Substitutions in a minibinder against a halobacterial MOSC domain-containing protein

The starting design is a three-helix, 78-residue minibinder: SLMKAFKKLAKLMFYAPSVDPDSKEAKVILDVLREEAQKLSKEDRKKALEFLRALAVAQGYNHDPETMEKIAEVVKNA

Its target is a MOSC domain-containing protein from Halobacteria, possibly a single domain of it: MATVETIFTTDEGSAPMNEVEGIEAVERQGLRGDRYMEGTGYYSGMDECEVTFIESEAIEEIREEYDIDLSDGRHRRNIVTSGVSVHDLLDKQFRVGETVFEGTRPRPPCAHVEQVADEEGVASALKNRRGGICASVVEGGEIGVGDELEALDEVDEDSSLGESIKSRLVD

Modelled complex:
Amino acid sequence: MATVETIFTTDEGSAPMNEVEGIEAVERQGLRGDRYMEGTGYYSGMDECEVTFIESEAIEEIREEYDIDLSDGRHRRNIVTSGVSVHDLLDKQFRVGETVFEGTRPRPPCAHVEQVADEEGVASALKNRRGGICASVVEGGEIGVGDELEALDEVDEDSSLGESIKSRLVD
Amino acid sequence: SLMKAFKKLAKLMFYAPSVDPDSKEAKVILDVLREEAQKLSKEDRKKALEFLRALAVAQGYNHDPETMEKIAEVVKNA
């Protein structure tokens, strides 16, 4: 069963992430009050990263393999999931509670994340699919800790790069 | 459209650093990138590179110059 384990937001790009029990997702904008909510409907179409997702399993792997504890939100992603491989959601819609998202791209670590976390190795720890993904808000709604996540069977025929890559790895 | 093509290249630019660079998956991602870039004229590939570099800076990926140069070389020489 795939679920929301933790939700993090912040209203400042360098401020610590704050854990919340619930939050409103706003269609085509992001999470209300979160730092990524700027660039609303005027988004240039260049980058589709309104909300970020990371696996709790990746956070645990980082703790075991790198001895780095990111459970405090220093990974700087919004929604921590359990029971799903978030990379399988790329180019798919998925429901969280009453909200619908579309997985848009991977979110590898950037220069900023290690600097703000103030711990050596954080960027390396978030590589190799451990950094999670970006998503866009297709239908807004409320999201809470404990909400179920359900993959939807919708395929965008002209942009399924994830399936193209997977099909070439079979053999 | 040209914008759709640029968006595809941008997504692939983020796939590459999300995997182990020595993996089969990394090689496949670069092959897909090359194929998508081959659909563009030489002039449009130059525009695509300008767009990709600007996006990488905006998203804070200018700190990984080795990966960015691999992507740029693939797109430029497609």

The binder's first helix lies across target Arg105, Pro106 and Pro108. Its second meets the target helix bearing Ile165, Arg168 and Leu169, while its third and the following loop reach target Met46, Asp47 and Pro108 through Ala111. All structures and binding outcomes here are computed, not measured.

Trial 1 is K7N+Y61F. Binder Lys7 bonds to target Gly45 and Glu48; binder Tyr61 lies along target Pro108 through Cys110, hydrogen-bonding to the backbone. Is the variant predicted to bind more poorly than the reference, the best design so far?

Result: Yes, more poorly. Both new side chains only graze the target, so the lost polar bonds may be responsible.

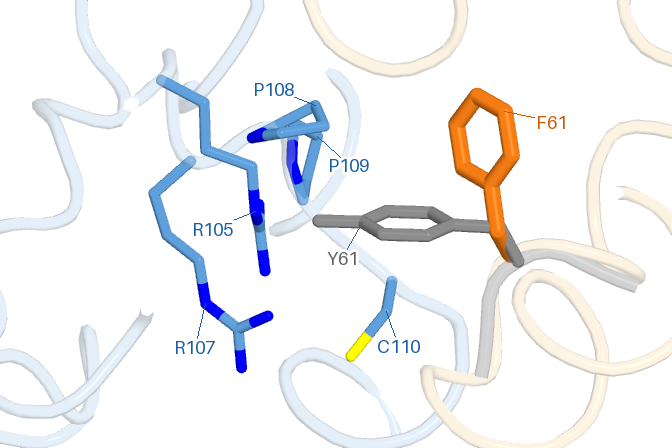
Y61F near target Pro108 through Cys110, with the old side chain gray, the new orange and target residues blue. The close-ups each come from a single predicted structure, whose polar contacts are dashed; some don't hold up in repeat predictions, and the text doesn't count them.

Trial 2 is V28A+Q59A. Binder Val28 touches target Ile165, Arg168 and Leu169; binder Gln59 hydrogen-bonds to target Asp47. Is predicted binding tighter or looser?

Result: Neither; it roughly matches the reference, which stays. The Asp47 bond disappears and Ala28 leaves Ile165, but binder Val32 picks up Ile165, perhaps compensating.

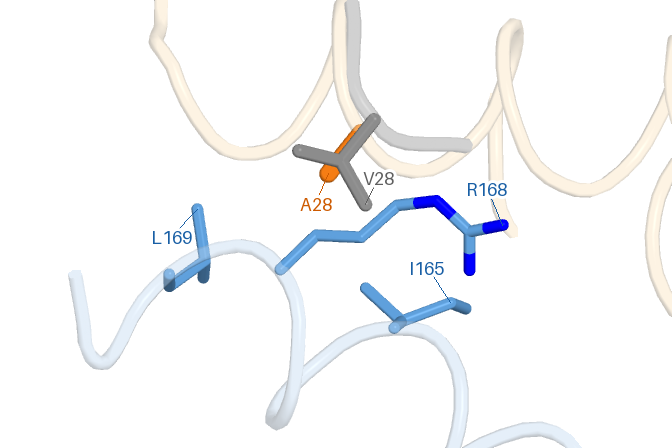
V28A near target Ile165, Arg168 and Leu169.

Trial 3 is K8R+P17K. Binder Lys8 skims target Asp158, Ser159 and Leu161; binder Pro17 rests against target Pro108. Gain, loss or no change in predicted affinity?

Result: Gain, and both substitutions are kept. Arg8 meets Leu161 and bonds to Ser159's backbone, while Lys17 retains Pro108. The added contacts or the removal of a helical proline could explain it.

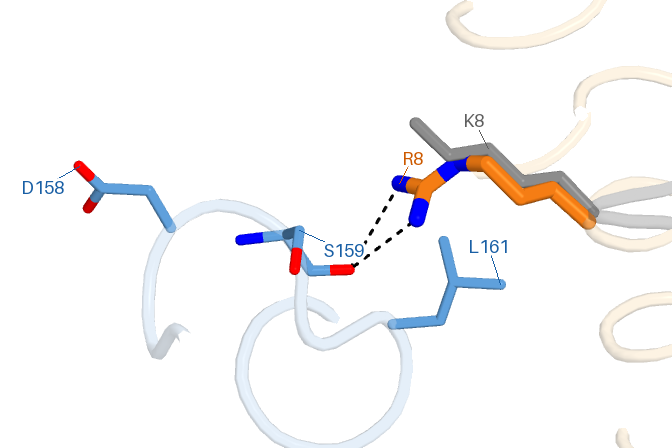
K8R near target Asp158, Ser159 and Leu161.

Trial 4 is F14S+V19L. Binder Phe14 covers target Arg105 and Pro108; binder Val19 brushes target Lys127 and Asn128. Is the variant a poorer predicted binder?

Result: Yes, far poorer, and it cannot be placed reliably on the target. Small, polar serine may leave Pro108 uncovered, though Leu19 could contribute.

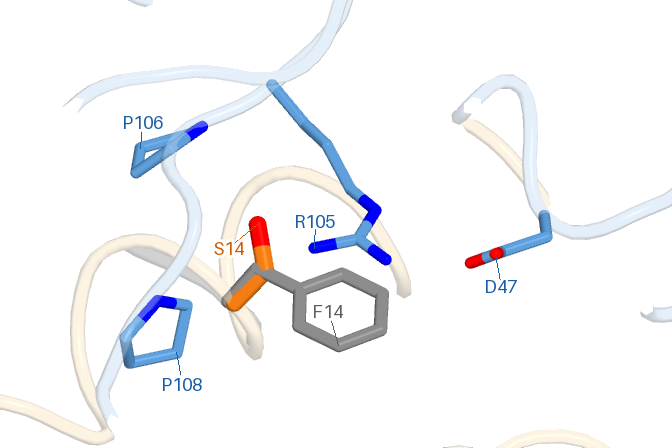
F14S overlaid on the reference pose, near target Arg105 and Pro108.

Trial 5 is S18L+H63L. Binder Ser18 touches target Pro108 and pairs backbones with Asn128 and Arg129; binder His63 contacts target Cys110 and Ala111. Is modelled binding tighter or looser?

Result: Much looser. Leu18 meets target Pro106 and Asn128 without the backbone bonds, binder Asp20 loses its bond to Asn128, and Leu63 keeps only Cys110. Bulk at position 18 may push the backbones apart.

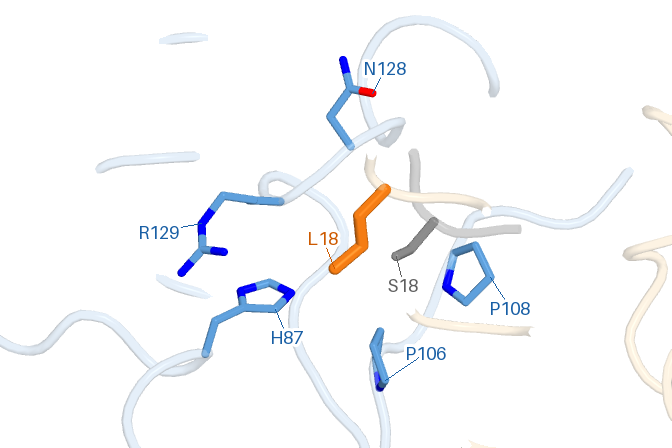
S18L near target Pro106, Asn128 and Arg129.

Trial 6 is Y15E+D22E. Binder Tyr15 nestles among target Leu90, Pro106 and Ile165, bonding to Gly162's backbone; binder Asp22 has no lasting contact. Gain, loss or no change in computed affinity?

Result: A large loss, with no dependable bound arrangement. Replacing a ring with a charge in a hydrophobic patch is the likelier cause, though not isolated.

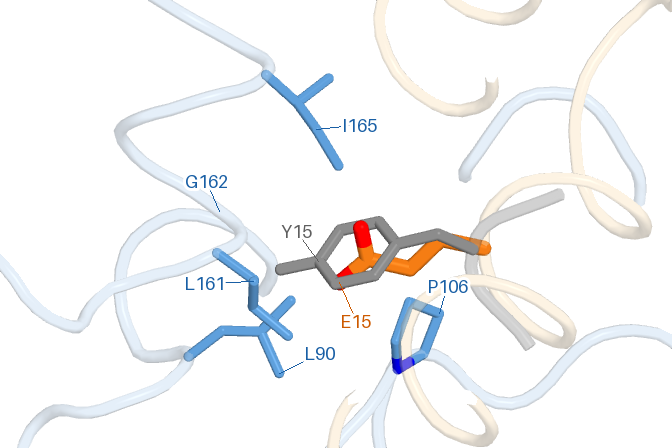
Y15E overlaid on the reference pose, near target Leu90, Pro106 and Ile165.

Trial 7 is F14M, replacing the binder ring against target Arg105 and Pro108. Is the variant expected to bind more poorly?

Result: No, it is a better predicted binder and becomes the reference. Met14 keeps both partners. Its flexible chain may fit better, but the contacts, with hydrogen bonds lost elsewhere, do not explain the gain.

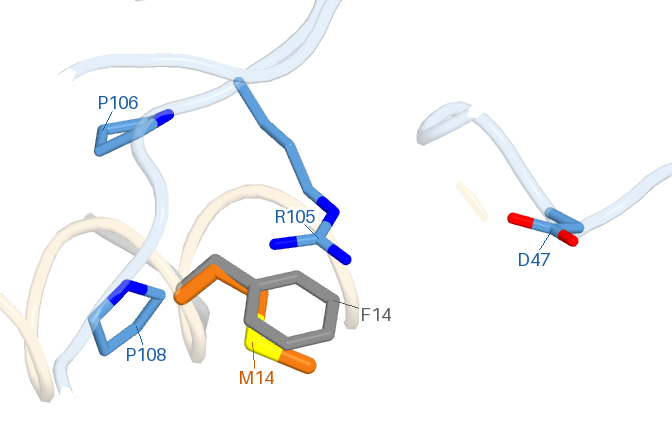
F14M near target Arg105 and Pro108.

Trial 8 is V19Y+H63N. Binder Val19 scarcely reaches target Lys127 and Asn128; binder His63 sits against target Cys110 and Ala111. Is predicted binding tighter or looser?

Result: Tighter, and both carry forward. Tyr19 lies against target Asn128 and Arg129, while Asn63 adds hydrogen bonds to target Glu114 and Pro109's backbone. Either addition could account for the improvement.

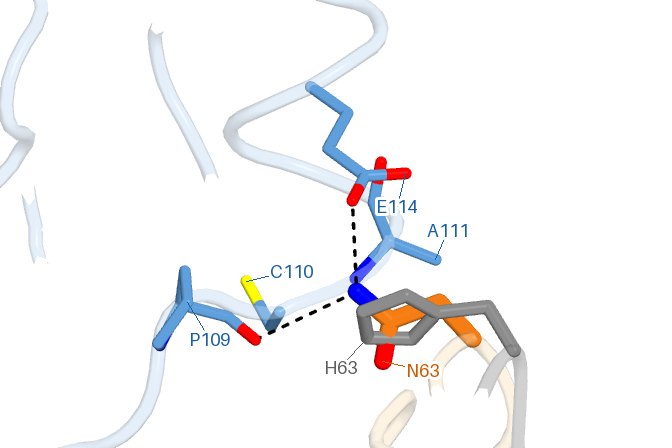
H63N near target Pro109, Cys110, Ala111 and Glu114.

Trial 9 is Q59Y+Y61L. Binder Gln59 now only skirts target Tyr43, Ser44 and Asp47; binder Tyr61 spans target Pro108 through Cys110. Gain, loss or no change in predicted affinity?

Result: Essentially no change, so neither is kept. Tyr59 engages Tyr43, Leu61 gives up Pro109, and other contacts with both residues lapse. These shifts may cancel.

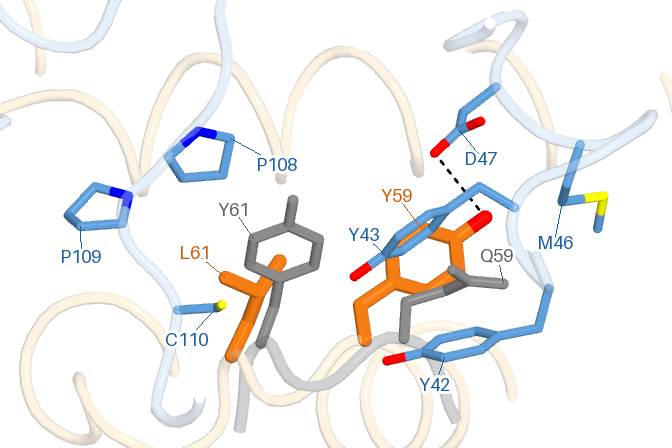
Q59Y+Y61L near target Tyr43 and Pro108 through Cys110.

Trial 10 is Y19D+N63H. Binder Tyr19 contacts target Asn128 and Arg129; binder Asn63 bonds to target Pro109 and Glu114. Is the variant a poorer predicted binder?

Result: Yes, far poorer. Asp19 forms a salt bridge with Arg129 and a backbone bond to target Lys127, but these apparently cannot replace the ring's packing and Asn63's hydrogen bonds.

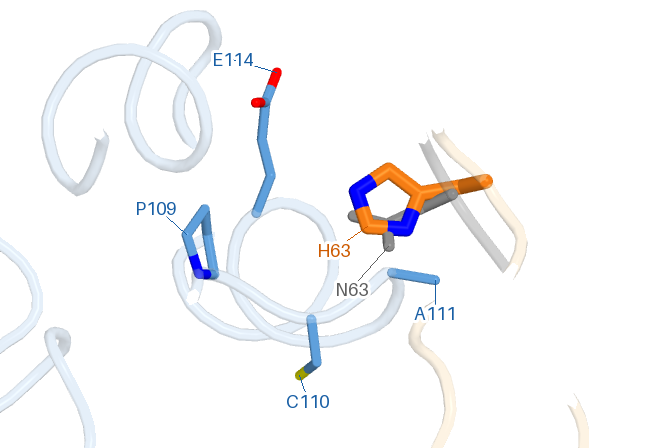
N63H near target Pro109 and Glu114.

Trial 11 is K7R+Y61W. Binder Lys7 now touches target Met46; binder Tyr61 follows target Pro108 through Cys110. Is computed binding tighter or looser?

Result: Looser. Arg7 keeps Met46, Trp61 trades Pro109 for target Arg105, and binder Asn63 loses its Pro109 bond. The larger ring may disturb the binder's loop.

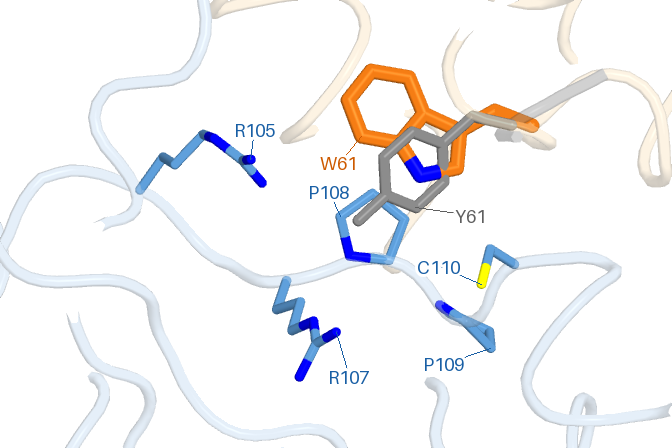
Y61W near target Arg105 and Pro108 through Cys110.

Trial 12 is M14V+L55I. Binder Met14 meets target Arg105 and Pro108; binder Leu55 meets target Tyr43. Gain, loss or no change in modelled affinity?

Result: No appreciable change; the reference stands. Val14 adds target Pro106 and Ile55 adds target Met46, while binder Phe51 loses Tyr43 and Met46. Hydrophobic packing seems merely redistributed.

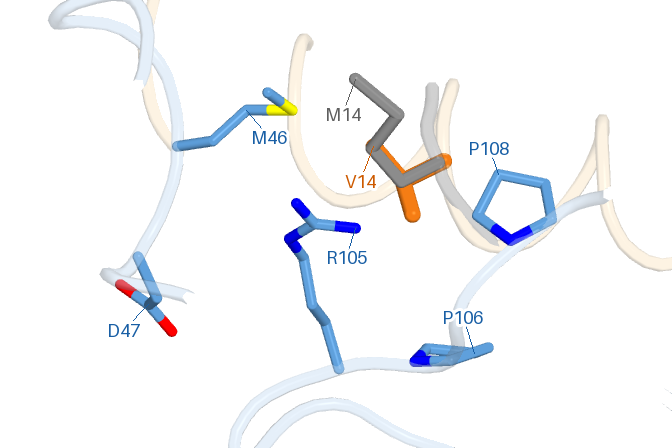
M14V near target Arg105, Pro106 and Pro108.

Trial 13 is K17E+V28Q. Binder Lys17 touches target Pro108; binder Val28 fits against target Ile165, Arg168 and Leu169. Is the variant predicted to bind more poorly?

Result: Yes, by a wide margin. Glu17 keeps Pro108 and gains a backbone bond to target Lys127; Gln28 bonds to Arg168's backbone but leaves Ile165 and Leu169. Lost hydrophobic contact, charge reversal or both may be responsible.

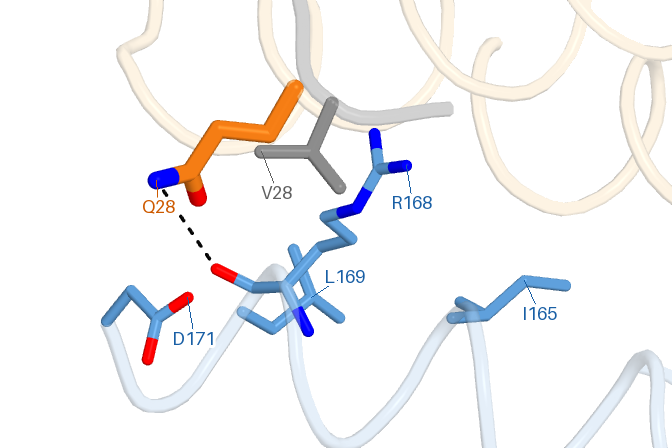
V28Q near target Ile165, Arg168 and Leu169.

Trial 14 is D31Q. Binder Asp31 makes glancing contact with target Arg168. Is predicted binding tighter or looser?

Result: Neither; it is about equal, and Asp31 stays. Gln31 hardly reaches Arg168 either, suggesting a peripheral position.

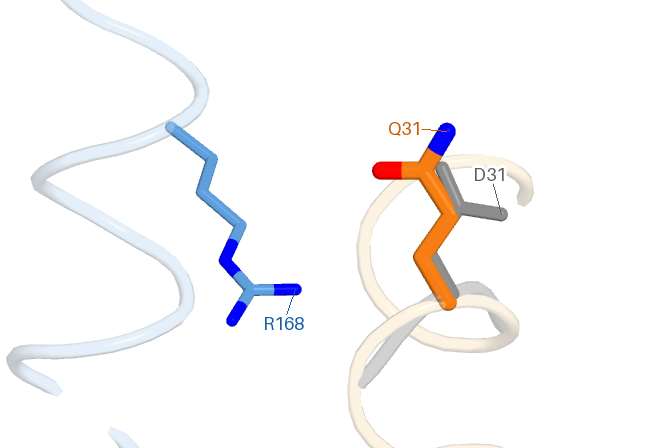
D31Q near target Arg168.

Trial 15 is R8G. Binder Arg8 leans on target Leu161. Gain, loss or no change in expected affinity?

Result: Little change, and Arg8 stays. Gly8 all but loses Leu161, while binder Lys7 regains its bond to target Gly45. Arginine appears dispensable in this setting.

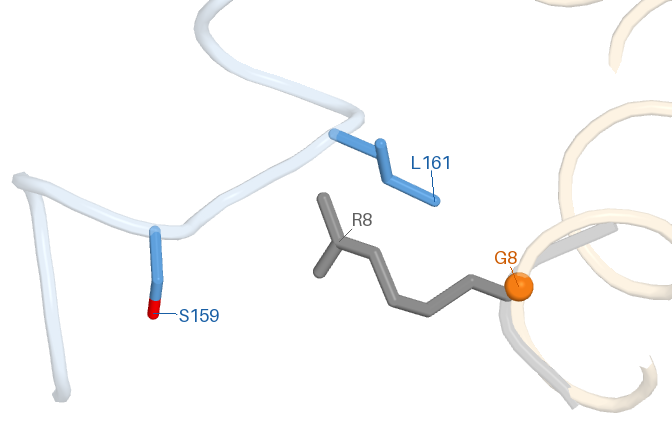
R8G near target Ser159 and Leu161.

The best design, from trial 8, carries K8R+F14M+P17K+V19Y+H63N and is predicted to bind far better than the start, with a confidently modelled interface: SLMKAFKRLAKLMMYAKSYDPDSKEAKVILDVLREEAQKLSKEDRKKALEFLRALAVAQGYNNDPETMEKIAEVVKNA

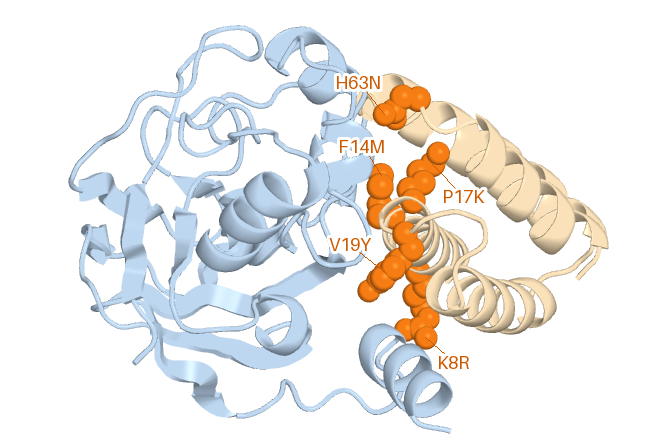
The final complex, with the target pale blue, the binder pale orange and substituted side chains as orange spheres.

The predictions favor a hydrophobic center: binder Tyr15 against target Leu90, Pro106 and Ile165, and a small nonpolar residue at binder position 28 facing target Leu169. At binder position 14, over target Arg105 and Pro108, methionine beats phenylalanine, and valine is tolerated alongside Ile55.

Around this center they favor binder Ser18 pairing backbones with target Asn128, binder Tyr19 against target Arg129, binder Lys17 and Tyr61 on target Pro108, and binder Asn63 bonding to target Pro109 and Glu114. Binder positions 8, 31 and 59 seem permissive. On the evidence of paired substitutions only, they disfavor polar residues at binder positions 14 and 28, acids at 15, 17 and 19, bulk at 18, and phenylalanine or tryptophan at 61.